# Mutating a minibinder against a Nitrosocosmicus DUF35 protein

The target is a DUF35 domain-containing protein from Nitrosocosmicus.

Target sequence: MSLFDLILQNASYGKLVTSFCVNCNKYMWPPNYICNCCNSKTSLRKIKRVGILLEKTQSNILGREGTFGIGEFGGIRLIGTIKEDVRIGEVIRIHEIGIKNGRLDIKFTILSS

Starting binder: MSPVEYFRRALEEHGFTEDEAGRALARLLERKVKGKSPEEAFRIAEELARIFLGQMGLLRRAQ

Structure prediction before any mutation:
């Protein structure tokens, strides 16, 4: 079972994990068994669920338009769906974690003011 | 090879040319590379590819 298979398995339970280096105290994305800074073995740890919206874009597939964003969570960047009215720089949360077409399918939401 | 073509190729190699998230990133890439040096543009394309391919589990050795 690959590292990513373990991540998908956790995602099916609603948990998002990735490689974490205890020596460097950092998450890694993409996941890797070896830390790219110190070459220590990594462990799996839950990703921070609160982050910042860094980028926003549209899919523009006819009949299936959707708004997507890049959020930063604990130093790693992920793509997920967001509502059109969420603005760059706002605090967001990973709301849902799932699997679509063999990939992580992540939905963000704005934290209430 | 252009940065946008690099990213599009990565999607094609893994069968994701019709994926909504992949196409959204391609559009973002087109906007972000305007006015950038070729080196910066390819760095941006590689970052976006790593984000998407990492969520696809298709990571090998990036580069």
């Amino acid at each position: 079972m690959s590292l990513f298979d373990l991540i998908l398995q956790n995602a099916s339970y609603g948990k998002l994990v990735t490689s974490f280096c205890v020596n460097c105290n950092k998450y890694m994305w993409p996941p890797n068994y070896i830390c790219n800074c110190c070459n220590s073995k990594t462990s799996l740890r839950k990703i921070k669920r609160v982050g910042i919206l860094l980028e926003k874009t549209q899919s523009n597939i006819l009949g299936r338009e959707g708004t997507f964003g890049i959020g930063e969570f604990g130093g790693i960047r992920l793509i997920g769906t967001i509502k059109e009215d969420v603005r760059i720089g706002e605090v967001i949360r990973i709301h849902e974690i799932g699997i679509k077409n063999g990939r992580l399918d992540i939905k963000f939401t704005i934290l209430s003011s | 090879m252009s940065p946008v073509e690099y990213f599009r190729r990565a999607l094609e190699e893994h069968g994701f040319t019709e994926d909504e998230a992949g196409r959204a990133l391609a559009r973002l890439l087109e906007r972000k590379v305007k006015g950038k040096s070729p080196e910066e543009a390819f760095r941006i394309a590689e970052e976006l590819a790593r984000i998407f391919l990492g969520q696809m589990g298709l990571l090998r050795r990036a580069q």

Every structure and outcome here reflects a computed view of the interface, not a laboratory measurement.

1. The first step combines p.Ala21Val and p.Leu28Ile in the binder's second helix. Ala21 touches target Phe68, while Leu28 lies against target Glu55, Thr57 and Ile70. Evaluated for predicted binding, the pair comes out neutral, and the starting design remains the parent. Val21 additionally reaches target Ile79 and Ile28 reaches target Lys56, but binder Ala24 loses its backbone hydrogen bond to target Thr57, so gains and losses may cancel.

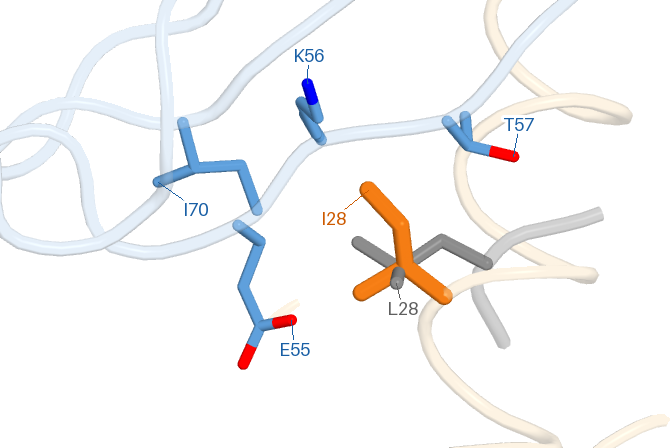
The p.Leu28Ile site with target Glu55, Lys56, Thr57 and Ile70, showing the old side chain in gray, the new in orange and target residues in blue. Here and below, any dashes link polar atoms that lie close in one sampled model; the description keeps to bonds found in a majority of the models.

2. Next is p.Gln55His in the third helix, where the glutamine contacts target Trp29 and Leu104 and hydrogen-bonds to the target backbone at Ile79 and Leu104. Carrying this mutation, the binder is predicted to interact more strongly, and it becomes the parent. Histidine retains those interactions, adds a hydrogen bond to Leu104 and meets target Leu78, Ile79 and Ile106. The ring probably fills more of this hydrophobic site while still satisfying its backbone.

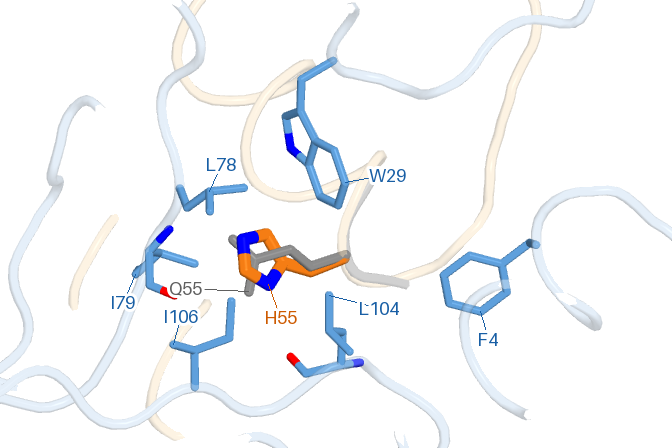
The p.Gln55His site with target Trp29, Leu78, Ile79, Leu104 and Ile106.

3. Here p.Leu28Ile is paired with p.Gly57Ala. Leu28 rests on target Glu55, Thr57 and Ile70, and the loop residue Gly57 only grazes target Phe4. This variant is a weaker predicted binder than the parent and is dropped. Ala57 now sits against Phe4 and Ile28 keeps the leucine's neighbors, but binder Ala24 again loses its bond to Thr57. A β-branched residue at 28 may shift the helix, though either mutation could be responsible.

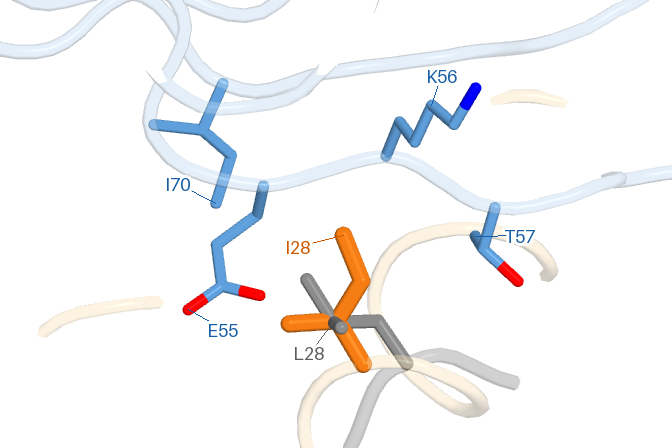
The p.Leu28Ile site with target Glu55, Lys56, Thr57 and Ile70.

4. The mutations p.Glu20Ile and p.Glu47Asp alter acidic helix residues. Glu20 lies along target Ile61, Arg64 and Phe68 and pairs with target Lys100; Glu47 pairs with target Arg77. As a variant of the parent, this design is expected to bind more weakly and is set aside. Ile20 gains contact with target Ser59 and Glu65, but both salt bridges disappear. Isoleucine has no charge, and aspartate is presumably too short to reach Arg77.

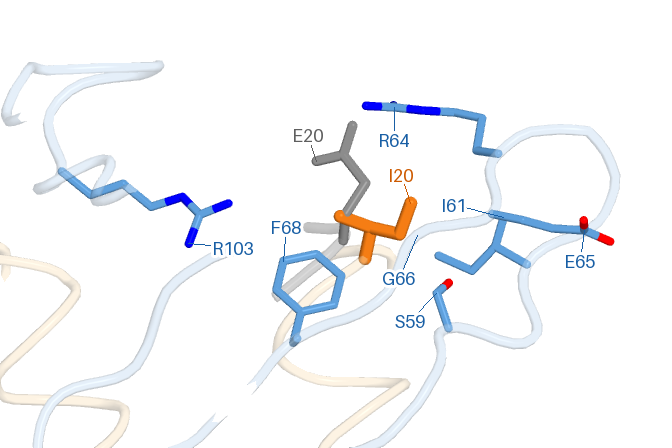
The p.Glu20Ile site with target Ser59, Ile61, Arg64, Glu65 and Phe68.

5. This step makes p.Glu20Asp, p.Arg50Met and p.Ala62Tyr. Glu20 has the contacts just described, Arg50 leans on target Pro30, and Ala62 has no stable partner. In short, the prediction is much worse binding, so the parent stays. Asp20 trades target Lys100 for a salt bridge with target Arg64, Met50 still touches Pro30, and Tyr62 finds no partner. Binder Ile51 loses its hold on target Trp29 and Leu78, but these changes hardly explain so large a drop.

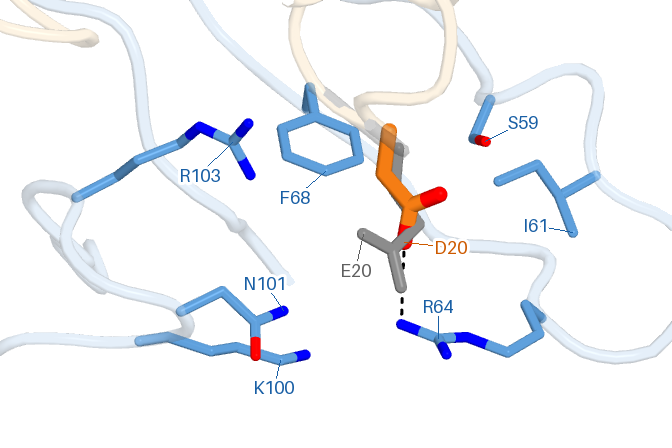
The p.Glu20Asp site with target Ile61, Arg64, Phe68 and Lys100.

6. Now come p.Ala24Glu and p.Arg50Glu. Ala24 nestles against target Gln58, Ser59 and Phe68, its backbone bonded to target Thr57, while Arg50 contacts target Pro30. The computed verdict on binding is strongly unfavorable, and the pair is discarded. The binder cannot be placed reliably, so there are no new contacts to read. Crowding at 24 and charge reversal at 50 are both plausible causes.

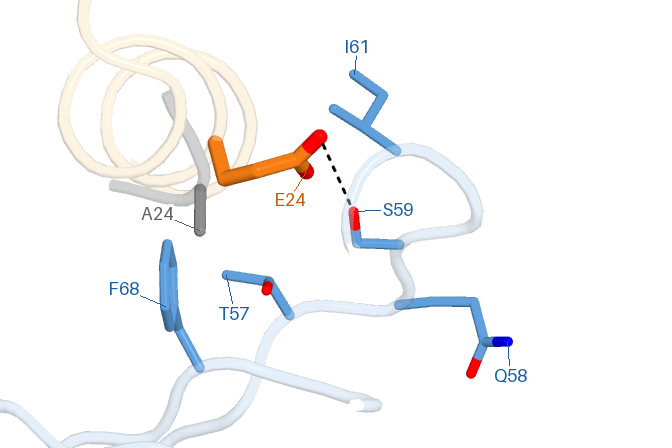
The p.Ala24Glu site with target Thr57, Gln58, Ser59 and Phe68.

7. The hydrophobic swaps p.Leu25Ile and p.Phe52Leu follow. Leu25 touches target Ile70 and Ile79, and Phe52 touches target Ile79 and Arg103. With both, the modelled interaction is stronger than the parent's, and they are carried forward. Ile25 keeps the same partners, while Leu52 keeps only Ile79. A better fit around Ile79 is possible, but the contacts do not account for the gain.

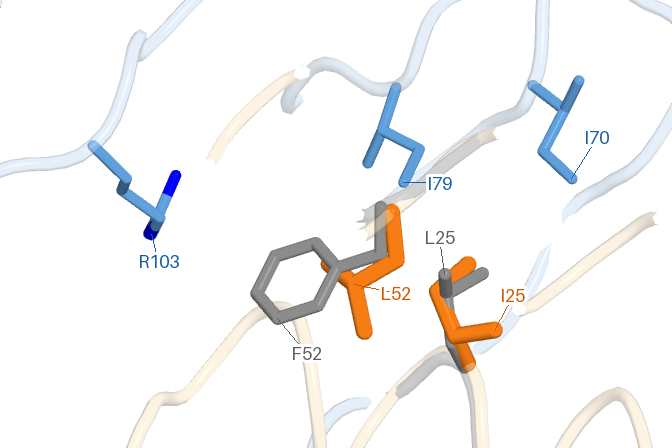
The p.Leu25Ile and p.Phe52Leu sites with target Ile70, Ile79 and Arg103.

8. The reversion p.His55Gln removes the ring that sits among target Trp29, Leu78, Ile79, Leu104 and Ile106. The variant is about equal to the parent in predicted binding, so histidine stays. Glutamine touches fewer of these residues but still hydrogen-bonds to the backbone of Ile79 and Leu104. Histidine's earlier advantage apparently depends on the surrounding sequence.

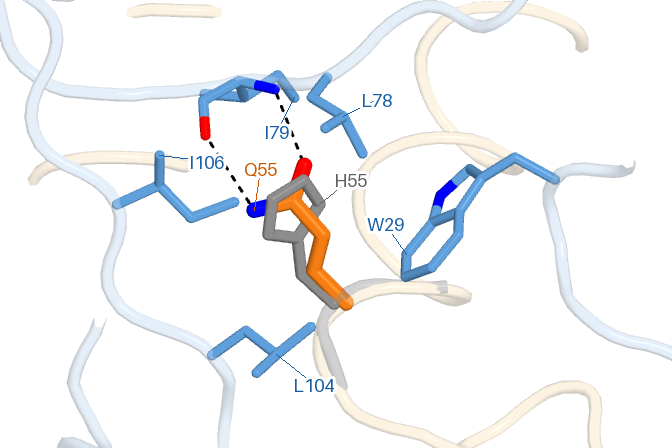
The p.His55Gln site with target Trp29, Leu78, Ile79, Leu104 and Ile106.

9. This step combines p.Ile25Leu, p.Leu28Phe and p.Gly54Glu. Ile25 contacts target Ile70 and Ile79, Leu28 contacts target Glu55, Thr57 and Ile70, and Gly54 brushes target Phe4, Trp29, Pro30 and Pro31. The design is expected to be a far weaker binder and is not kept. No dependable bound arrangement emerges. Leucine at 25 was accommodated earlier, so suspicion falls on the bulk at 28 or the charge beside nonpolar rings at 54.

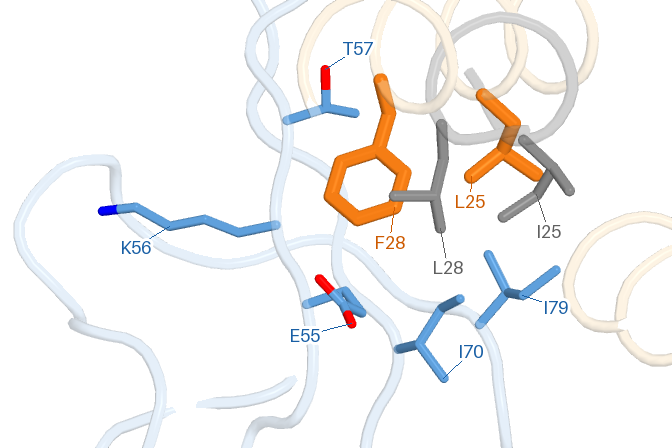
The p.Leu28Phe and p.Ile25Leu sites with target Glu55, Thr57, Ile70 and Ile79.

10. Next, p.Gly54Asn accompanies p.His55Gln. Gly54 skims the target's loop around Trp29 and Pro30, and His55 occupies the site beside target Ile79 and Leu104. The forecast is better binding, and this becomes the parent. Asn54 settles against Trp29 and Pro30, Gln55 still bonds to the Ile79 backbone, and binder Thr17 gains a backbone hydrogen bond to target Arg103. Since p.His55Gln alone was neutral, the benefit probably comes from Asn54, which adds surface without charge.

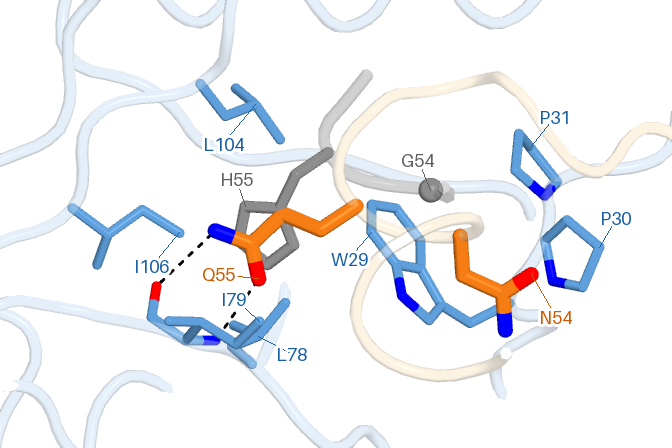
The p.His55Gln and p.Gly54Asn sites with target Trp29, Pro30, Ile79 and Leu104.

11. The mutations here are p.Arg31His, p.Lys32Arg and p.Leu59Phe. Arg31 hydrogen-bonds to the backbone of target Lys56, Lys32 lies against target Glu55 in a salt bridge, and Leu59 just reaches target Pro30. Their predicted effect on binding is strongly unfavorable, leaving the parent unchanged. Arg32 preserves the salt bridge and Phe59 meets target Phe4 and Pro30, but His31 disengages, probably for lack of length. Binder Phe16 and Thr17 also release target Arg103, which may add to the cost.

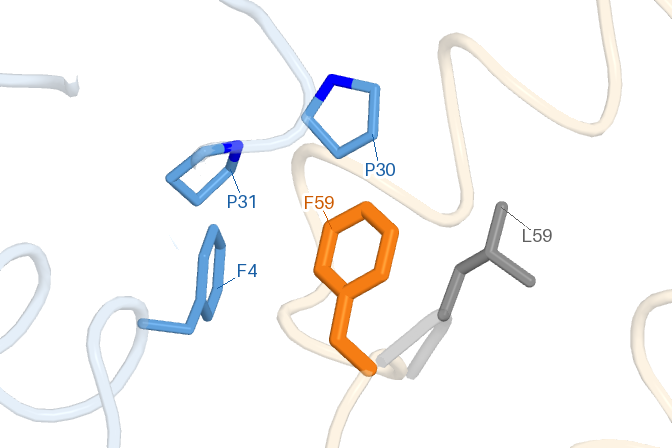
The p.Leu59Phe site with target Phe4, Pro30 and Pro31, the old binder overlaid on the new pose.

12. Then come p.Ala24Asn, p.Arg27Lys and p.Gln55Phe. Ala24 bonds through its backbone to target Thr57, Arg27 touches target Asn60 and bonds to the target's Gln58 backbone, and Gln55 bonds to its Ile79 backbone. Carrying these, the binder forms a much weaker predicted interaction and is rejected. Asn24 bonds to target Ser59 instead, Lys27 has no lasting contact, and Phe55 gains hydrophobic neighbors but cannot donate a side-chain hydrogen bond. Losing these links to the target backbone likely outweighs the added packing.

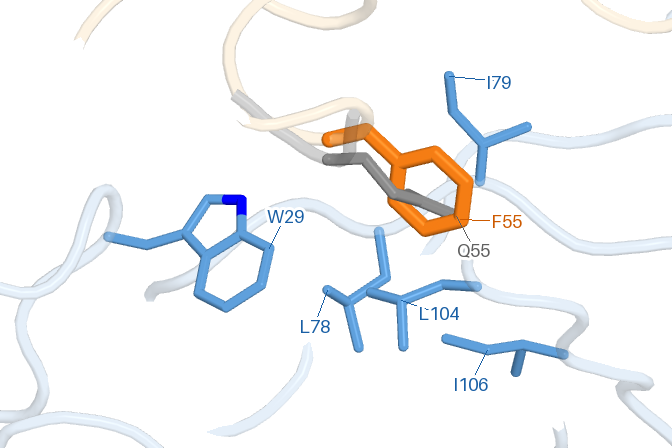
The p.Gln55Phe site with target Leu78, Ile79, Leu104 and Ile106.

13. This step pairs p.Glu20Asp with p.Leu52Glu. Glu20 now touches target Ser59 and Phe68, and Leu52 touches target Ile79. The variant is a far weaker predicted binder than the parent, which is retained. Asp20 loses Ser59, binder Thr17 loses its bond to target Arg103, and Glu52 remains against Ile79. A carboxylate on that hydrophobic side chain is probably costly, although the shortening at 20 may contribute.

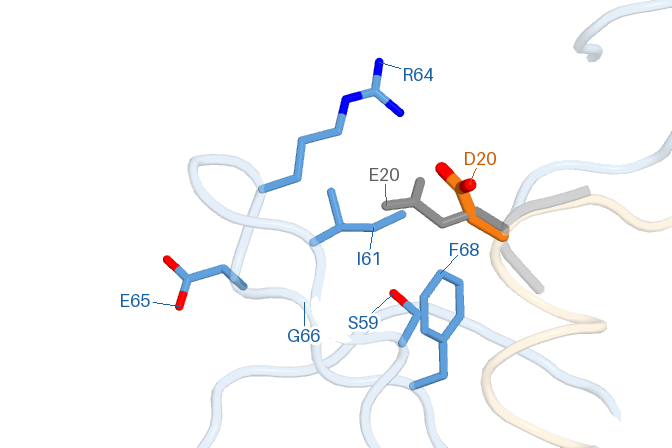
The p.Glu20Asp site with target Ser59, Ile61, Arg64 and Phe68.

14. Both p.Phe16Val and p.Asp19Tyr lie in the binder loop facing target Arg103, which rests against Phe16 and forms a salt bridge with Asp19. Relative to the parent, this design is expected to bind less well and is dropped. Val16 falls out of contact, Tyr19 touches the arginine without pairing its charge, and binder Thr17 loses its backbone bond. Arg103 seems to prefer an aromatic ring at 16 together with an acid at 19.

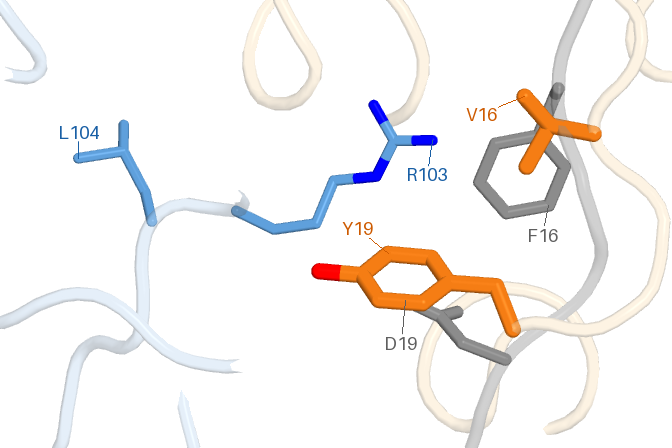
The p.Asp19Tyr and p.Phe16Val sites with target Arg103 and Leu104.

15. The loop mutations p.Phe16Tyr, p.Leu59Gly and p.Ala62Pro come together. Phe16 contacts target Arg103, Leu59 is at the fringe of target Pro30, and Ala62 has no regular partner. The short version is likely better binding, and this is the new parent. Tyr16 stays on Arg103, while neither Gly59 nor Pro62 engages the target consistently. Tyrosine may suit the guanidinium better, or the tail may change shape, but the contacts do not settle it.

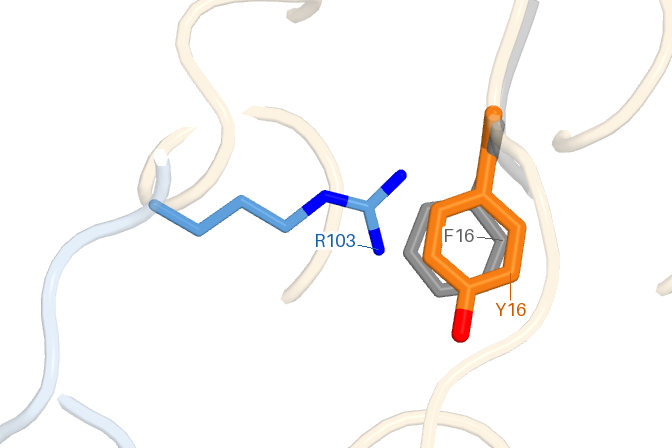
The p.Phe16Tyr site with target Arg103.

16. This step makes p.Ala24Thr, p.Leu28Ile and p.Glu47Asn. Ala24 and Leu28 both form backbone hydrogen bonds with target Thr57, and Glu47 pairs with target Arg77. The call on predicted binding is strongly unfavorable, so the parent stands. Thr24 and Ile28 still touch Thr57, but those hydrogen bonds and the salt bridge are gone. Ala24 or its replacement loses the Thr57 bond in every Ile28 variant, suggesting that branching here disturbs the helix's fit against the target strand.

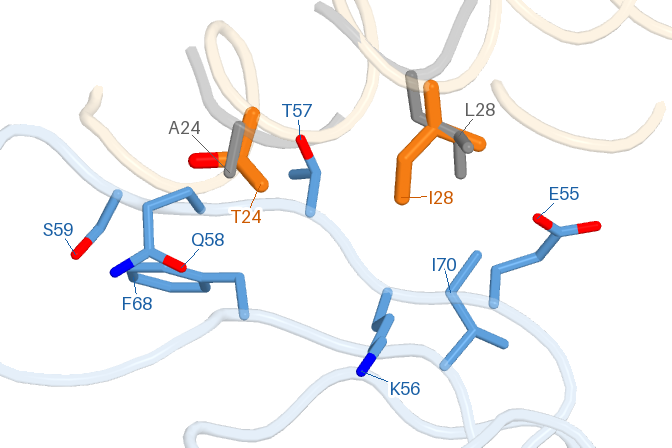
The p.Leu28Ile and p.Ala24Thr sites with target Glu55, Lys56, Thr57 and Phe68.

The best design is the one from step 15, predicted to bind far better than the start, with a confidently modelled interface. It carries p.Phe16Tyr, p.Leu25Ile, p.Phe52Leu, p.Gly54Asn, p.Leu59Gly and p.Ala62Pro, with position 55 back to glutamine.

Final binder: MSPVEYFRRALEEHGYTEDEAGRAIARLLERKVKGKSPEEAFRIAEELARILLNQMGLGRRPQ

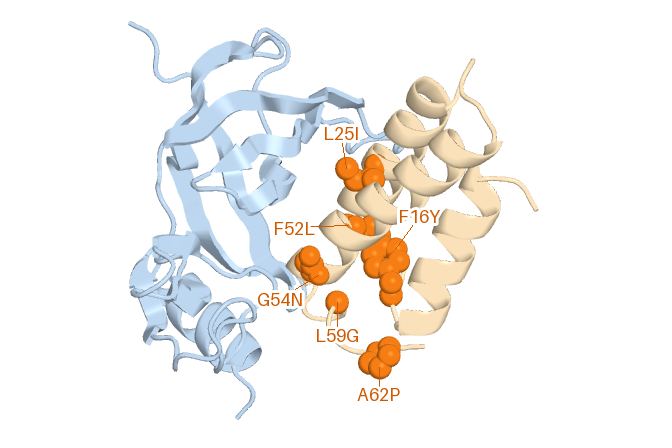
The final complex, with the target pale blue, the binder pale orange and side chains that differ from the start as orange spheres.

For this target, the predictions favor aliphatic binder residues at 25, 51 and 52 over the patch around target Ile70 and Ile79, with a small Ala24 and Leu28 holding the second helix against target Thr57. They favor asparagine at 54 beside target Trp29 and Pro30, and glutamine or histidine at 55 to bond with the target's Ile79 backbone. Around this core, the preferred binder has an aromatic residue at 16 and Asp19 at target Arg103, Glu20 at target Ser59 and Phe68, Glu47 reaching target Arg77, a basic residue at 32 for target Glu55, and arginines at 27 and 31.

The changes to avoid, judging from predictions mostly made on combined mutations, are enlarging Ala24, replacing Leu28 or Arg50, shortening the glutamates at 20 and 47, putting an acid at 52 or 54, and trading hydrogen bonds to the target backbone for hydrophobic bulk.